The target is bacterial D,D-heptose 1,7-bisphosphate phosphatase: MIQKPKPAAFLDRDGILNHDHGYVHRHEDIVWVDGAKDAVRLLVETGHRIFVVTNQAGIARGLYDEAQLRALHAWMGAEIAAAGGRIDAFYHCPHHPDAGESPYTRECQCRKPAPGMLRAAIAAYPIDTARSFLVGDRETDIQAARAAGVRGHLFAGGDLHAFVARILARNASGAACQSPARG

The starting binder is a nanobody, numbered sequentially along its chain: EVQLLESGGGEVQPGGSLRLSCAASGSVSSSDAASWYRQAPGKQREWVSTITDGGVAAYAESVKGRFTISRDNAKNTLYLQMSSLRAEDTAVYYCARFPTRGYVLAIADPYWGQGTLVTVKP

Predicted complex (target, then binder):
Amino acid sequence: MIQKPKPAAFLDRDGILNHDHGYVHRHEDIVWVDGAKDAVRLLVETGHRIFVVTNQAGIARGLYDEAQLRALHAWMGAEIAAAGGRIDAFYHCPHHPDAGESPYTRECQCRKPAPGMLRAAIAAYPIDTARSFLVGDRETDIQAARAAGVRGHLFAGGDLHAFVARILARNASGAACQSPARG
Amino acid sequence: EVQLLESGGGEVQPGGSLRLSCAASGSVSSSDAASWYRQAPGKQREWVSTITDGGVAAYAESVKGRFTISRDNAKNTLYLQMSSLRAEDTAVYYCARFPTRGYVLAIADPYWGQGTLVTVKP
């Protein structure tokens, strides 16, 4: 039985879910953005699939590894679940083209602004891309969304729940005139 | 087709210790992240601890310093050593495995075990 496609919310991690204070890789160092867990709960309640799509060049730079990142993401997923939310999957890119001597030093298709992480989620899950959007804090996030055919929203700080609520209200009132990704 | 079976639960006095085990069978990958969760009566299931294939562990604040997660990849077995147990640790303990593919952690669809009951007497 083929499941009906659902809209997806693609969320950056650093600067969106947690405050970015540089190479955050331990759960002890997570400071949640105001309203972040409530925003994810709202997205679940309004019928979205939720994906995290994050560049993690600290792996290429040798500051932490894949195992440490997976442990952090499992912890973040549990914290979000305790607040009534749900993350379907965490997508990360461990690469950087200029990280010196590292197996992760390379050009790739997953590092934003390339759309590879979004495309991977769209290929793996039944997603209605026309009703989907990305929230990021950098232009590279918006460029990745545009390249994947997904609308982008640039978050400049403040309460993420309020920001997402405004996106959802705009989408409900203007659904007949949907546009490609915009910052 | 992954099957997870927890064991090692039982009754214990406050301050006591227990060691839980979770044996995995079927098409389980040693690269999966593996976790313990618990569910007290009338409460939602809560995360306890996660360990990765590289041995990196993370713990819920309520158990840090008292619980130790470990894994034996050759036996496909996950362990939770619990010490300094308190009444609030009373719960059914579940193990979970999360599929990992490349740079993706698909956390919404874990494999779950059936659970093992831990009772810490008041």

Every structure and outcome here reflects how a computer model sees the interface, and none is a laboratory measurement.

Round 1. True or false: the binder mutation Ala108Tyr weakens predicted binding to the target?

Result: True, it is predicted to weaken. Ala108, in CDR3, rests against target Arg86 and Asp88 and shares a backbone hydrogen bond with Asp88. With tyrosine, the binder cannot be placed reliably. Such a close backbone approach may leave little room for a ring. Alanine stays.

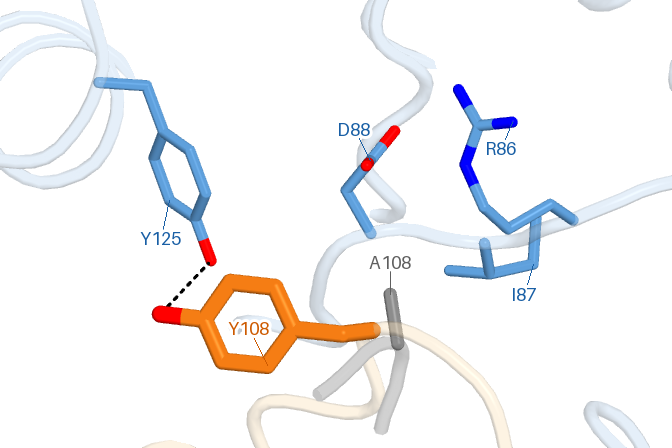
Ala108Tyr beside target Arg86, Ile87, Asp88 and Tyr125, with the old side chain in gray, the new one in orange and target residues in blue. Here and below, any dashes link polar atoms that lie close in one sampled model; the text goes by what most predictions agree on, which may be fewer bonds.

Round 2. Is the Thr52Trp variant predicted to be a stronger or weaker binder than the starting design?

Result: Weaker, in the model. Thr52, in CDR2, lies against Ala67, Arg70 and Ala71 on a target helix. The variant's position is uncertain, but tryptophan is plausibly too bulky to let the loop sit so near that helix. Threonine stays.

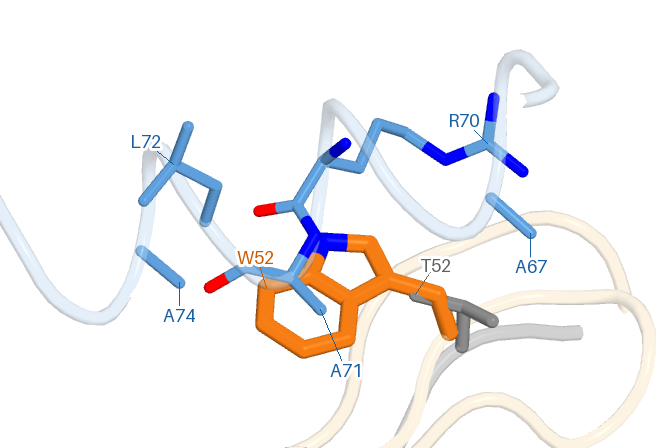
Thr52Trp laid onto the earlier design's pose, near target Ala67, Arg70, Ala71 and Ala74.

Round 3. How would you classify the effect of Tyr103Ile + Leu105Val on predicted affinity: enhancing, neutral or detrimental?

Result: Detrimental, as modelled, and neither is kept. In CDR3, Tyr103 packs against target Glu66, His92, Pro94 and His95, hydrogen bonding to His92 through its backbone and to His95 through its side chain. Binder Leu105 touches target His73 and Ala74 and pairs its backbone with Phe90. The variant has no dependable placement. Shorter, beta-branched side chains may fill these sites poorly, though the blame cannot be divided.

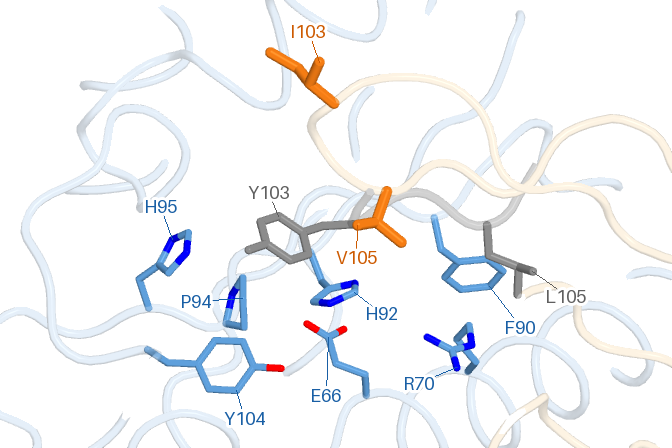
Tyr103Ile + Leu105Val laid onto the earlier design's pose, among target Glu66, Arg70, Phe90, His92, Pro94 and His95.

Round 4. Does Gly54Lys hurt or help predicted binding?

Result: It helps, by the prediction. Gly54, in CDR2, only grazes target Ala67, whereas lysine packs against it. Binder Thr52 meanwhile loses its contact with target Arg70. Lysine's long hydrocarbon stem probably supplies surface that glycine lacks. This variant becomes the best design so far.

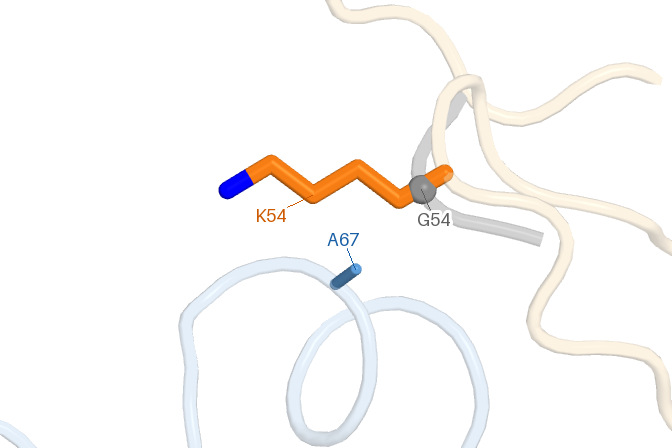
Gly54Lys beside target Ala67.

Round 5. Is the binder expected to bind worse after Thr52Gln + Tyr103Ser than the best design so far does?

Result: Yes, it is expected to bind far worse, and both are dropped. Binder Thr52 had been touching target Ala67 and Ala71, and Tyr103 the patch around target His92 and His95. The new contacts are unknown because no trustworthy arrangement emerges. Serine removes the ring and glutamine lengthens a side chain close to the helix, so either could contribute.

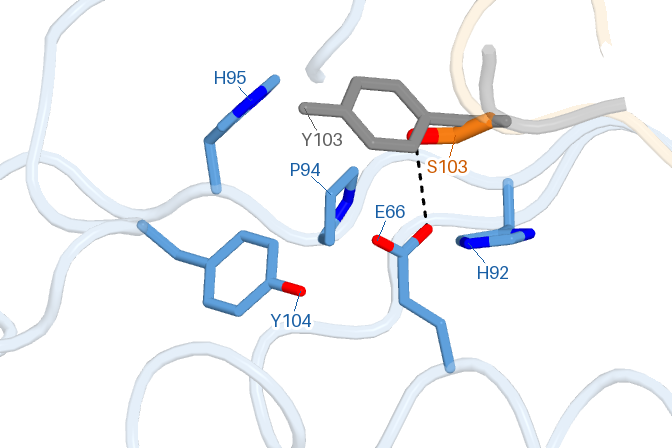
Tyr103Ser with target Glu66, His92, Pro94 and His95.

Round 6. True or false: Tyr103Phe makes the nanobody a weaker binder in the model?

Result: True, modelled binding is weaker. Phenylalanine keeps the ring and lacks only the hydroxyl, the group through which tyrosine can hydrogen bond to target His95. Although the variant cannot be positioned with confidence, the comparison suggests that the ring alone is not enough. Tyrosine stays.

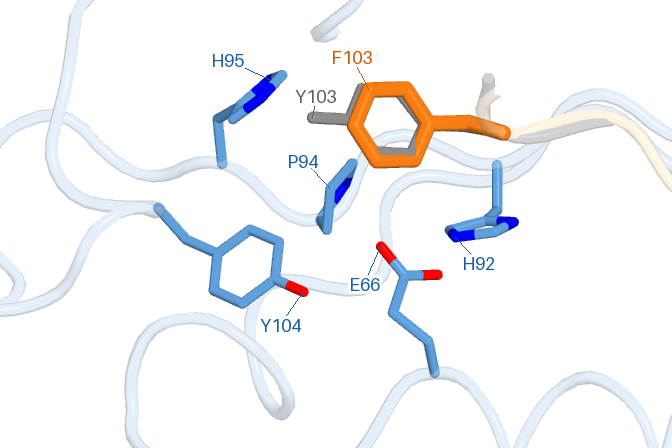
Tyr103Phe with target Glu66, His92, Pro94 and His95.

Round 7. Is the Leu105Asn variant computed to bind more strongly or more weakly than the best design so far?

Result: Far more weakly, as computed, so leucine stays. Binder Leu105 packs against target His73, Ala74 and Phe90 while its backbone bonds to Phe90. Asparagine is similar in size but polar, and the model finds no convincing fit with it. Burying an amide on this largely nonpolar patch is probably costly.

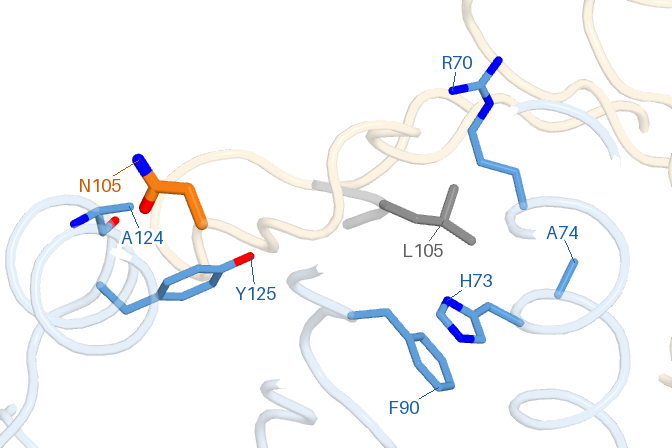
Leu105Asn laid onto the earlier design's pose, near target Arg70, His73, Ala74 and Phe90.

Round 8. Is Val104Phe + Leu105Asn enhancing, neutral or detrimental for predicted affinity?

Result: Strongly detrimental in the prediction, and the pair is discarded. Binder Val104, in CDR3, had rested on Tyr91 of a target strand, next to where Leu105 meets Phe90. The variant's contacts are too uncertain to read. Since Leu105Asn alone already causes a large decline, this round says little about phenylalanine.

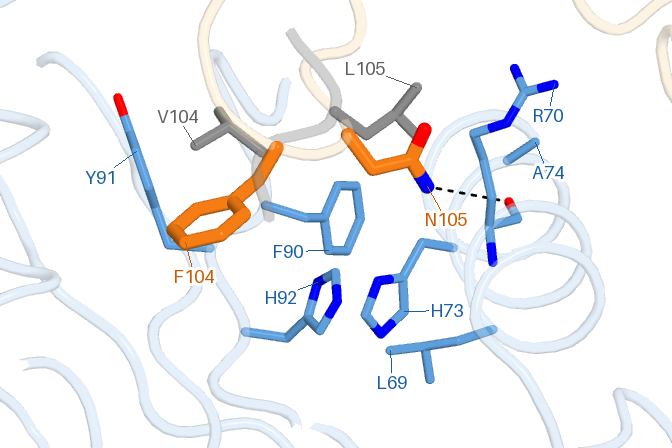
Val104Phe + Leu105Asn with target His73, Ala74, Phe90, Tyr91 and His92.

Round 9. Does Val104Phe on its own hurt or help modelled binding?

Result: It hurts modelled binding greatly. Valine's contact with target Tyr91 gives way to a complex with no reliable geometry. Valine is compact and favors an extended backbone, so a likely explanation is that the larger ring crowds the target and disturbs the backbone pairing on either side. Valine stays.

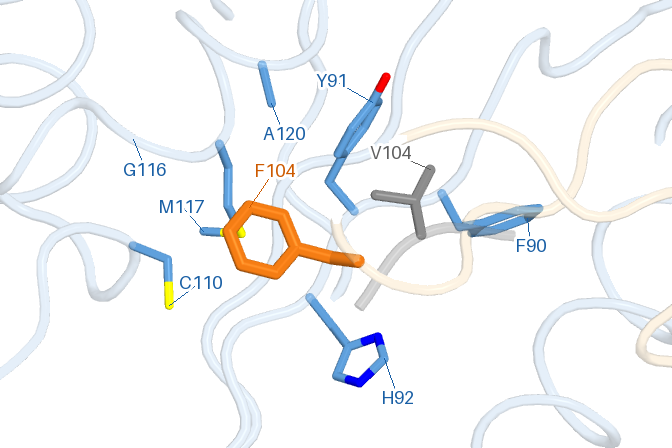
Val104Phe with target Phe90, Tyr91, His92, Met117 and Ala120.

Round 10. After Ala106Leu, is predicted binding worse than that of the best design so far?

Result: No, it is predicted to be far better, and leucine is carried forward. Local contacts do not explain the gain: this CDR3 residue only brushes target Asp88, Ala89 and Tyr125, before and after. Elsewhere, binder Lys54 gains a salt bridge with target Asp65, and binder Phe98 settles against target Ala74. Binder Leu105 leaves Ala74, Ile107 loses its backbone bond to target Asp88, and Ala108 leaves target Arg86. The binder may be reseating itself.

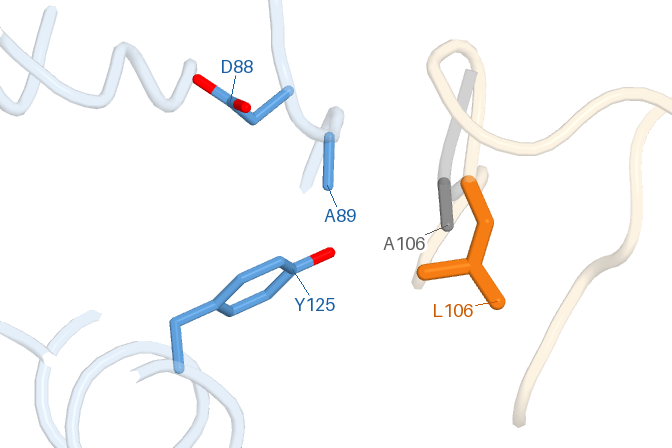
Ala106Leu with target Asp88, Ala89 and Tyr125.

Round 11. True or false: Ala58Lys + Arg101Lys weakens the expected binding?

Result: True, it is expected to be much weaker, so neither is kept. In CDR2, Ala58 had only skimmed target His27, while lysine packs against it and forms a salt bridge with target Glu28. In CDR3, Arg101 had a glancing contact with target Ala124, and its replacement holds none steadily. These changes do not account for so large a loss, and neither mutation is isolated. A new salt bridge is no guarantee of improvement.

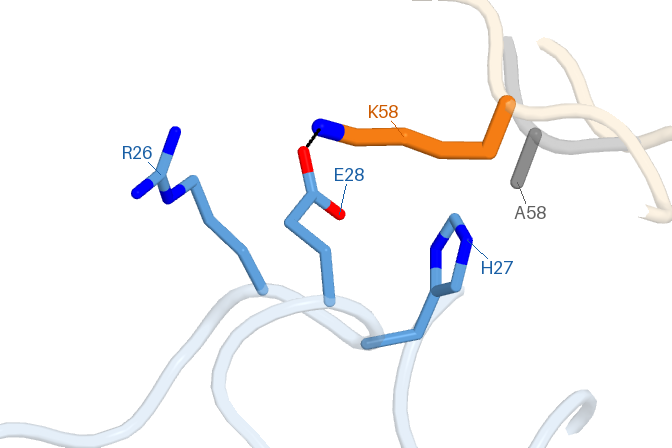
Ala58Lys with target Arg26, His27 and Glu28.

Round 12. Is the Thr100Val variant predicted to be a stronger or weaker binder than the best design so far?

Result: Stronger, as predicted, and valine is kept. Both residues at this CDR3 position lean on target Arg70. Valine has nearly the same shape as threonine, with a methyl in place of the hydroxyl, which may better suit the nonpolar stem of arginine.

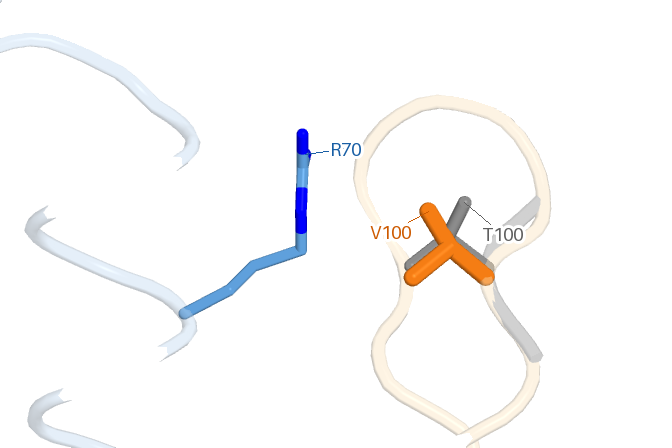
Thr100Val beside target Arg70.

Round 13. How would you classify Thr50Asn + Phe98Val for computed affinity: enhancing, neutral or detrimental?

Result: Enhancing, as computed, and both are carried forward. In CDR2, Thr50 had been touching target Ala71; asparagine keeps that contact and adds a hydrogen bond to the Ala71 backbone. In CDR3, valine gives up the contact Phe98 made with target Ala74. The new bond may outweigh the lost packing, but this round alone cannot assign credit.

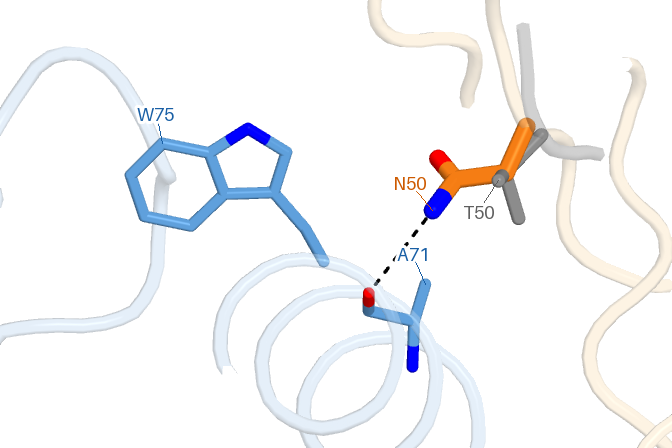
Thr50Asn with target Ala71 and Trp75.

Round 14. Does Thr52Phe + Tyr103Lys hurt or help predicted binding?

Result: It hurts predicted binding badly, and both are dropped. Binder Lys103 keeps the backbone bonding to target His92 and forms a salt bridge with Glu66, but loses tyrosine's packing and hydrogen bond with His95. Binder position 52 shifts from target Ala67 and Gln68 to Arg70, Ala71 and Ala74.

Other binder residues adjust. Asn50 loses its bond to target Ala71, Tyr37 leaves target Ala78, and Trp47 trades target His27 for Ala78. Lys54 gains contact with target Ala67, and Ala108 a backbone bond to target Asp88. A displaced CDR2 and the loss at His95 could both be responsible.

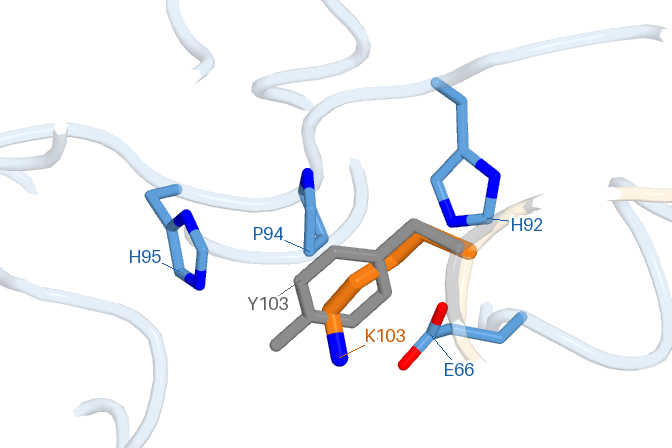
Tyr103Lys with target Glu66, His92, Pro94 and His95.

Round 15. Is the nanobody modelled as a worse binder after Lys54Gln than the best design so far?

Result: Yes, it binds worse in the model. Binder Lys54 forms a salt bridge with target Asp65, whereas glutamine makes no lasting contact. Glutamine is long and polar but neutral, which suggests that the positive charge matters here. Lysine stays.

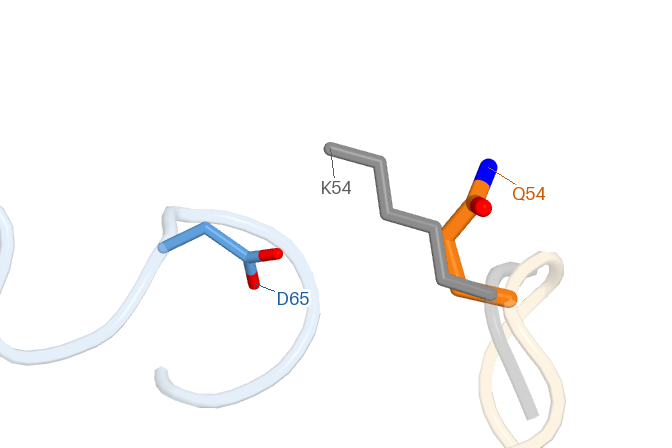
Lys54Gln beside target Asp65.

Round 16. True or false: Val98Phe weakens predicted binding?

Result: False, predicted binding strengthens, and phenylalanine is kept. Binder Val98 has no steady contact with the target, while the restored ring reaches target Ala74 again. This also clarifies round 13: the gain there evidently comes from Thr50Asn, in spite of Phe98Val.

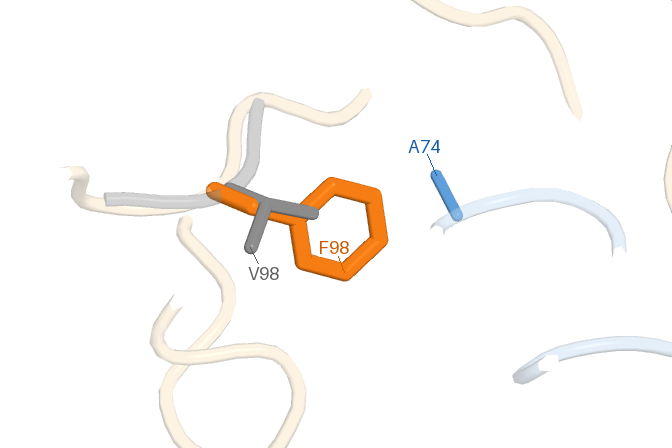
Val98Phe beside target Ala74.

The best design overall carries Thr50Asn + Gly54Lys + Thr100Val + Ala106Leu. It is predicted to bind far better than the starting design, and its interface is modelled with confidence.

Its sequence is: EVQLLESGGGEVQPGGSLRLSCAASGSVSSSDAASWYRQAPGKQREWVSNITDKGVAAYAESVKGRFTISRDNAKNTLYLQMSSLRAEDTAVYYCARFPVRGYVLLIADPYWGQGTLVTVKP

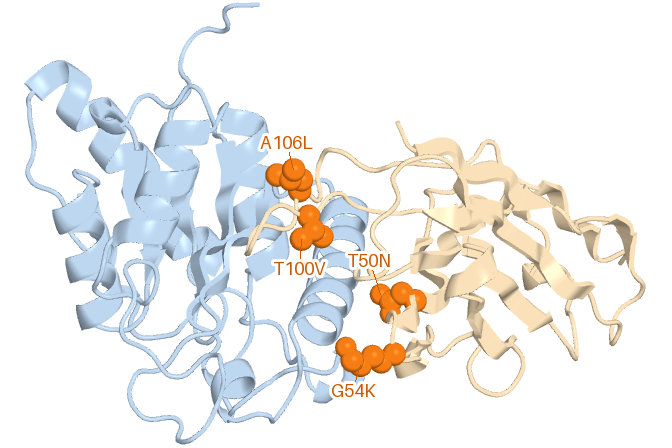
The whole final complex, with the target in pale blue, the binder in pale orange and the side chains that differ from the start as orange spheres.

What, then, does this target want from a binder? The predictions favor a CDR3 whose backbone pairs with the target strand at Phe90 and His92. On the binder, that means tyrosine at 103, with both ring and hydroxyl for target His95, compact valine at 104 against target Tyr91, and nonpolar Leu105 and Ile107 between strand and helix. They also favor a small residue at 108 and leucine at 106, though the latter's contacts leave its large benefit unexplained.

Along the target helix, the predictions favor binder Phe98 on Ala74, Val100 on Arg70, Asn50 bonding to the backbone of Ala71, and a small Thr52 by Ala67 and Gln68. A positive charge at binder position 54 meets target Asp65. The unchanged framework adds Trp47 against target His27 and Trp75, Tyr37 against target Ala78, and Lys64 paired with target Glu28.

The predictions disfavor bulky rings at binder positions 52, 104 and 108, a polar amide at 105, and every replacement tried for Tyr103. They also caution against judging a variant by a new salt bridge without checking the rest of the interface.